Reading the interface of a minibinder, one substitution at a time

The starting design is an 87-residue minibinder that lays one strand and two helices against its target, a bacterial transcriptional activator domain-containing protein from Enterococcus.

Target: MPIEKSQQKQQPVIIVKDDSGHVLRKVSVKEWLENHPFNDTKEDFELKLYREALNYFYLKRYDQAEDLFIYLCEVTSYQRYEYIERVATLYRTQSRLDKERCILLLAKRAQEKNHAPKELLQRITRRLDKVDKQLNHYQKANNLLALN

Starting design: MATYDIVIRNKRTGRRIIVQVVNADPETVRQVFLSVLKLLGISPAAYRRYAYDLEPGRERFERELATPEGAVVTDGDIEVRATKVPS

Folding the sequences together gives this model.
């Protein structure tokens, strides 16, 4: 029965070679993946990225933290307030209130477009109000200095 | 079905390990590729484009694997590249 011989030849295999081409190991893909799983759930992968972004933030590597937190916002369609709050806080930590305002406005528009729960929209709006008050305070202080 | 090379290169030393995947389809190669990246401790951020993104990572990997350059992840001194071996 040629079919059974063809089935054995058709199983995928892994051959590990060194720089010189010497075979170090030969194993089926099935055995390899059983011992070295490749997959994460969407939620587990998001958690790993979130932890990495937090580590960048605490190390003050703000560009790298920003990249990951914005990615997380995008892949969840701005539905996860925790990710939005991290980006907003990252910008606030850097005194970039204009960018904090912009990300919160982007988040609000995305939430409205996606018919998000009203509670989430209210959280975003309250944060925007706080940012707007802070920006208005700076403008009033700057106007007083300009009078001199 | 084809044969694919996953080349693990240390860019600082030039040393390589080749994980060749024989008699495989592109999805099988993606699974082995991700497995290798996890074994090496490659940052999830470095390979997120093949695992999860706005365009499904499976489709992106398959598309890039079809190019001569292949699918590639770089993290520090380590480069991991998957390419199709010519028949």

All structures here are computed, and each effect comes from comparing predicted interfaces, with nothing measured.

The binder's second strand pairs with the target backbone, joining binder R16, I18, Q20 and V22 to target D19, K17, I15 and V13. Its first helix lies against target V29, W32, L33 and F38, and its second covers target F45, L68 and Y71. Each mutant is made from the template, the best design so far.

If Y47M were built, would it outdo the starting design at binding? Probably not; the two are predicted to be even. In the binder's second helix, tyrosine rests on target F45, while the flexible methionine also reaches F38. Binder Q31 loses contact with that same F38, perhaps offsetting the gain. The template stays.

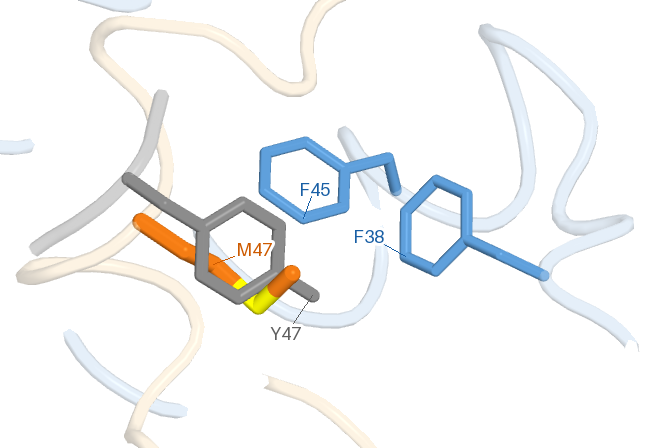
Y47M beside target F38 and F45, with the old side chain gray, the new one orange and target residues blue. Each close-up shows one of several predicted models, with close polar atoms joined by dashes; the discussion ignores those that don't recur across predictions.

Would L54R strengthen the binder's grip? No, predicted binding stays roughly where it was. Leucine, in the third helix, only grazes target E74 and V75. Arginine forms a salt bridge with E74, but such pairs often repay little more than the cost of shedding water. Leucine remains.

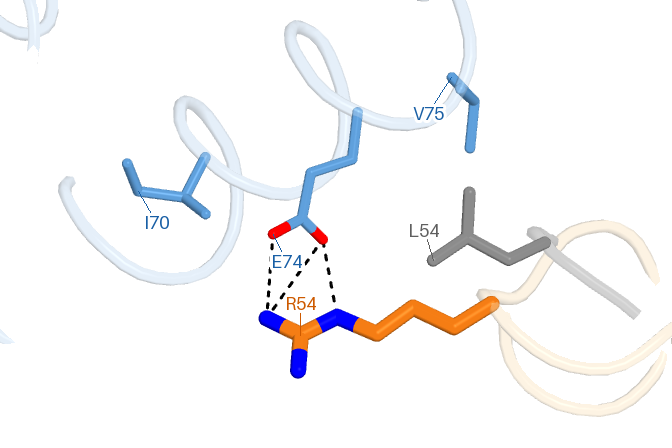
L54R with target I70, E74 and V75.

What does Q20R do to affinity? Nothing meaningful in the prediction, so it is set aside. The strand's backbone bond to target I15 survives, while a hydrogen bond to target K17 gives way to two neighboring positive charges. The backbone pairing may matter more here than the side chain.

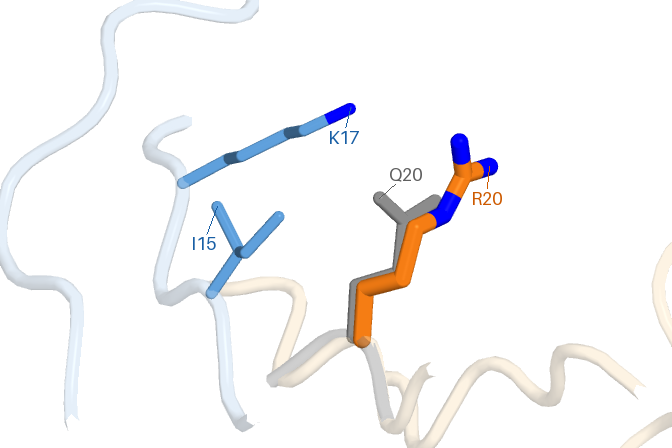
Q20R with target I15 and K17.

Would a K38N mutant beat the template? Probably not; they come out level, and lysine stays. In the first helix, it touches target F38 and pairs with D40, but also sits near the target's positive K48. Asparagine keeps only the F38 contact, so the lost attraction and the relieved repulsion may cancel.

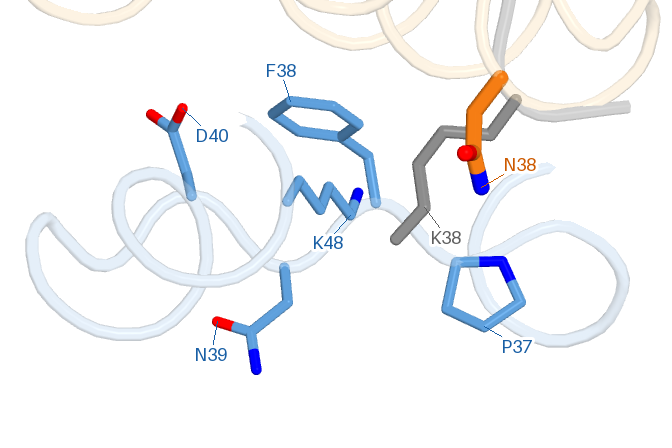
K38N with target P37, F38, N39, D40 and K48.

Would P56A tighten the hold on the target? Yes, it strengthens predicted binding and becomes the template. Neither residue at this third-helix position makes lasting contact with the target. Elsewhere, binder Y47 and A51 gain contact with target F38, and binder Q20 with target I15, while some other contacts lapse. Alanine generally suits helices better than proline and may let the binder settle differently, though that is an inference.

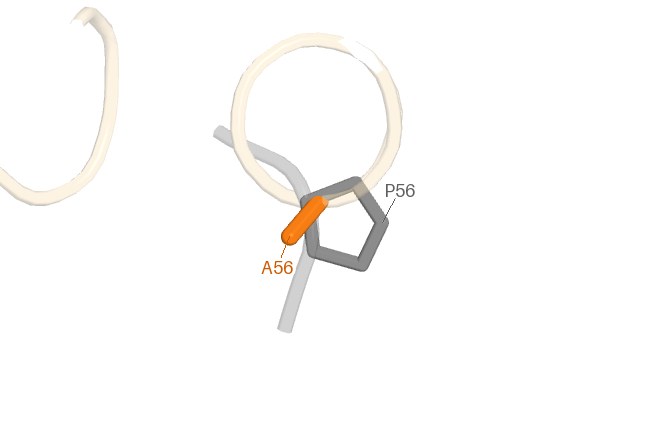
P56A, with no target residue near enough to draw.

How does I18Y affect affinity? Computed affinity holds steady. Tyrosine preserves the strand's backbone bond to target K17 and also leans against that residue, but the added contact brings no clear benefit. Isoleucine is retained.

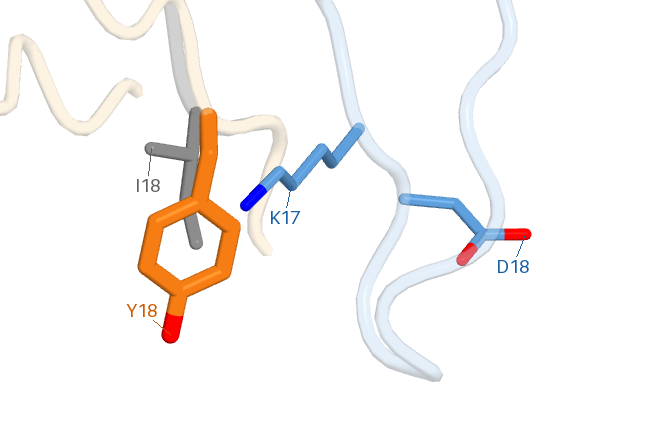
I18Y with target K17 and D18.

Assuming S35R were made, would it bind better than the template? Probably not; it is predicted to fall short and is dropped. The small serine in the first helix hydrogen-bonds to target W32 and the backbone of H36. Arginine keeps the H36 bond and spreads across target W32, L33, H36 and F38, but loses the bond to W32. The site seems to prefer a compact polar group to broader contact.

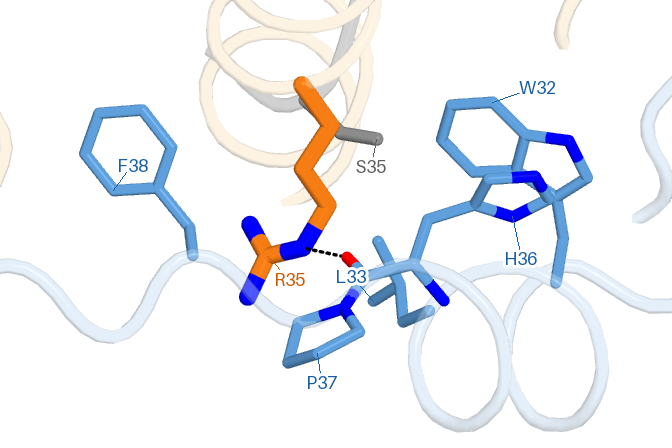
S35R with target W32, L33, H36, P37 and F38.

Would R48K give a firmer grip? No, the modelled grip weakens, so arginine stays. From the second helix, both side chains form a salt bridge with target D67 and touch F45, L49 and Y71. Lysine misses target L68, however, and the backbone of binder A45 loses its hydrogen bond to target E52. Charge alone appears insufficient; arginine's longer reach and flat tip probably fit better.

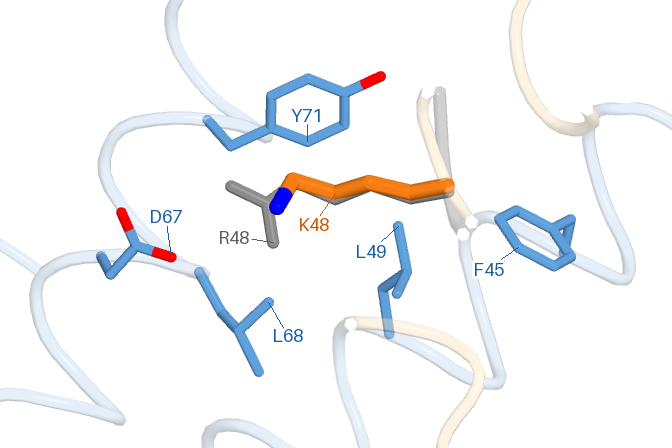
R48K with target F45, L49, D67, L68 and Y71.

What happens to affinity with R49M? Nothing of note is predicted, and the template stands. Although next in the same helix, this arginine merely brushes target Y71, and methionine finds no steady partner. There seems little to lose or gain.

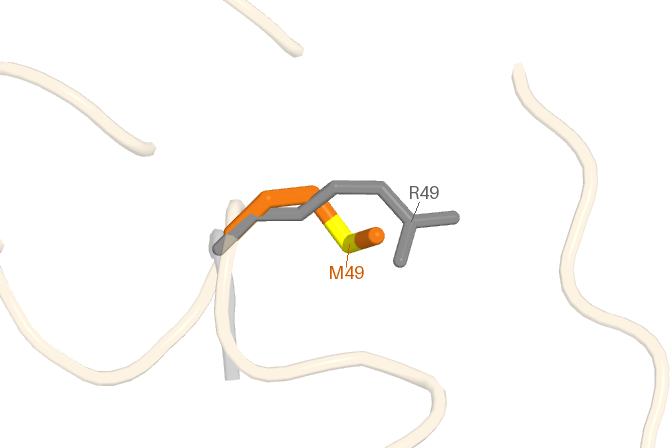
R49M, with no target residue close enough to show.

Would V36I, once built, surpass the template? Probably not; expect a tie. Isoleucine adds a carbon to this first-helix side chain, yet like valine it only skims target W32. Valine stays.

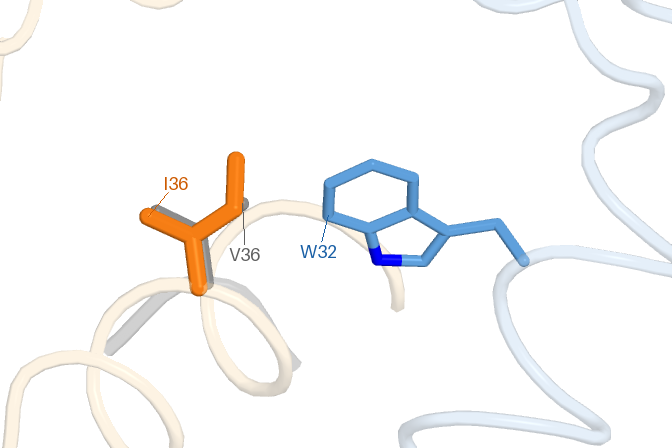
V36I with target W32.

Would D53N strengthen binding? No, the prediction hardly moves, and aspartate is kept. In this template it sits in the loop after the second helix, only just reaching target K42. Asparagine, similar in shape but neutral, gives up that marginal contact at no apparent cost.

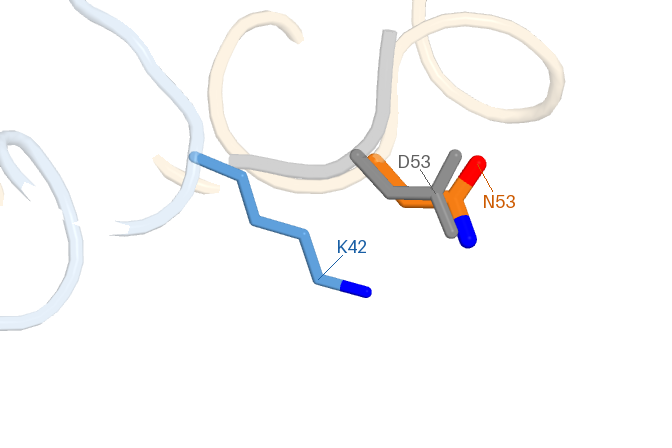
D53N with target K42.

What does Y47M do to affinity now that the template carries P56A? It raises predicted affinity and is carried forward. This time tyrosine and methionine both touch target F38 and F45. Binder L39 gains contact with target W32 and binder P44 with target L49, while binder R48 loses target F45. Methionine may fit the two rings better in the altered setting, so a once-neutral substitution can deserve another look.

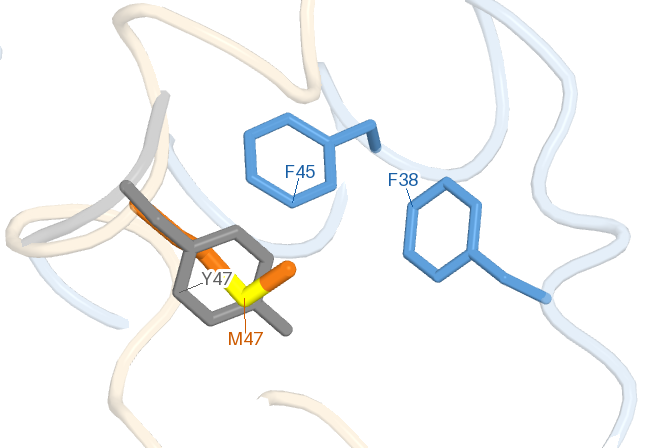
Y47M in the P56A template, with target F38 and F45.

If R30Y were added, would it beat this template? Most likely, yes; it is predicted to bind better and joins the template. Neither side chain at this first-helix position holds a contact with the target, and no contacts change elsewhere, so the interface leaves this result unexplained.

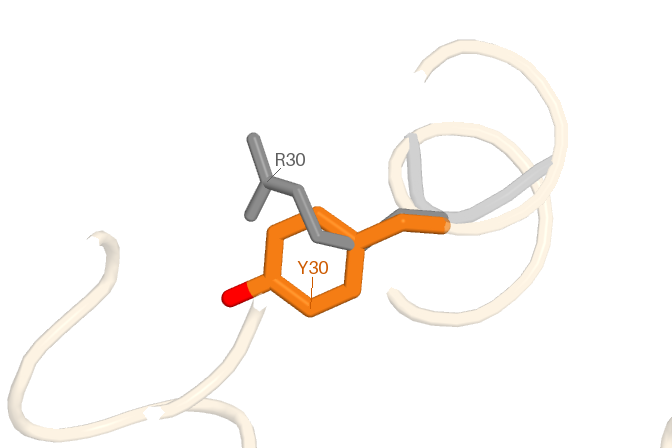
R30Y, with no target residue within drawing range.

Would K38L improve the grip? No, modelled binding is about the same, and lysine remains. Leucine keeps the contact with target F38 while shedding both the D40 salt bridge and the closeness to the target's K48. As with asparagine, the charge looks dispensable.

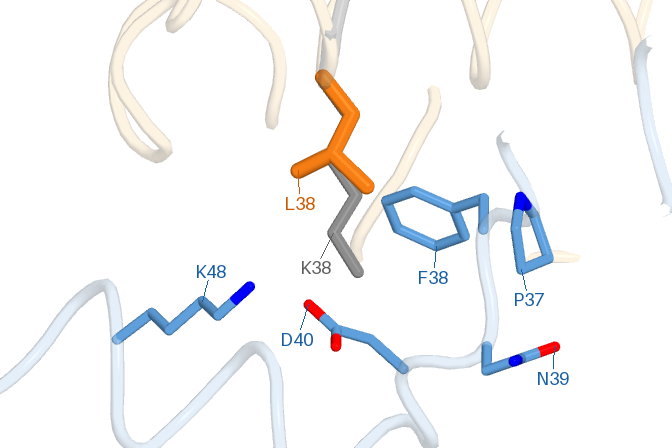
K38L with target P37, F38, N39, D40 and K48.

How does affinity respond to R16K? It is expected to hold steady, so the template is unchanged. On the binder's strand, arginine forms a salt bridge with target D19. Lysine loses this but lies against D19 and adds a bond between the two backbones, plausibly an even trade.

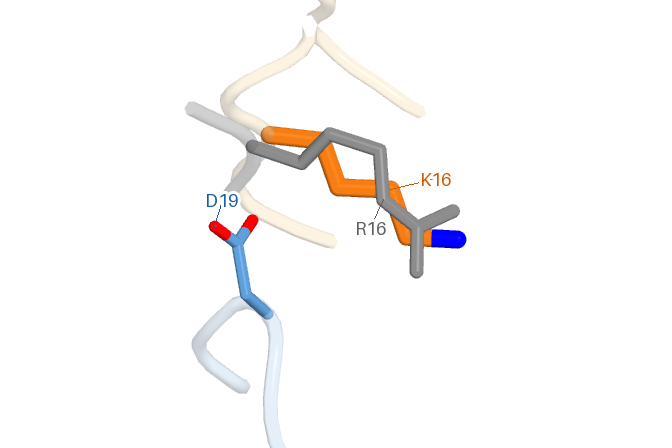
R16K with target D19.

Assuming D53L were built, would it bind better than the template? Probably not; it is predicted to fall far short and is discarded. In this template the loop aspartate forms a salt bridge with target K42. Leucine makes no steady contact, binder R48 loses target L49 and L68, and binder Y52 loses its hydrogen bond to target E46. Since asparagine is tolerated in an earlier template, lost charge may be only part of the cause: a greasy side chain may unsettle the loop and the helix before it.

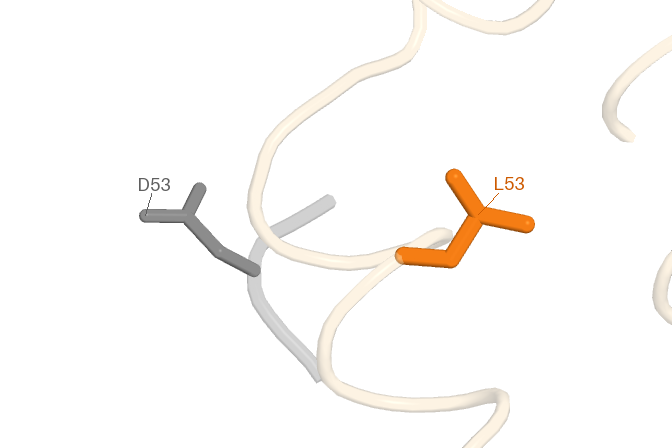
D53L, with the old binder laid onto the new pose and no target residue near enough to draw.

The best design is R30Y+Y47M+P56A. It is predicted to bind far better than the start, and its interface is modelled with confidence.

Final design: MATYDIVIRNKRTGRRIIVQVVNADPETVYQVFLSVLKLLGISPAAMRRYAYDLEAGRERFERELATPEGAVVTDGDIEVRATKVPS

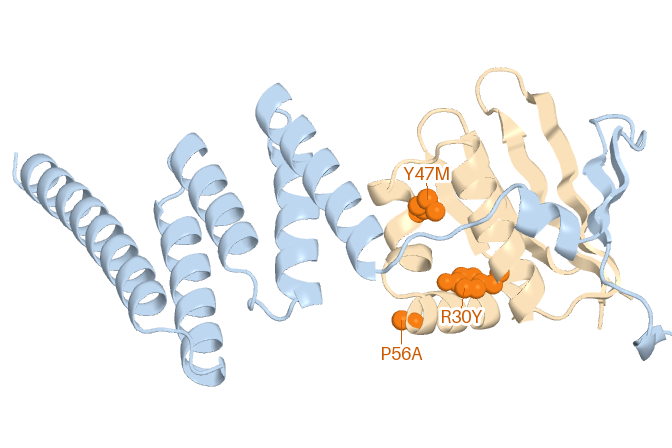
The whole final complex, with the target pale blue, the binder pale orange and the side chains that differ from the start as orange spheres.

The predictions favor a binder that pairs its strand with target V13 through D19, where the side chains tried at binder positions 16, 18 and 20 matter little. Its helices should cover the target's aromatic residues, with binder L34 on target F38, L39 on target W32, and M47 and A51 on target F38 and F45. They also favor a small hydrogen-bonding serine at 35, arginine at 48 for target D67 and its hydrophobic neighbors, and a small polar residue at 53. Binder Y52, never varied, adds packing and a hydrogen bond to target E46.

Away from the interface, alanine at 56 and tyrosine at 30 are preferred, and methionine at 47 helps only with that alanine in place. A new salt bridge at 54 or removal of the charge at 38 offers no clear predicted gain. The choices to avoid are bulky arginine at 35, lysine at 48 and, above all, leucine at 53.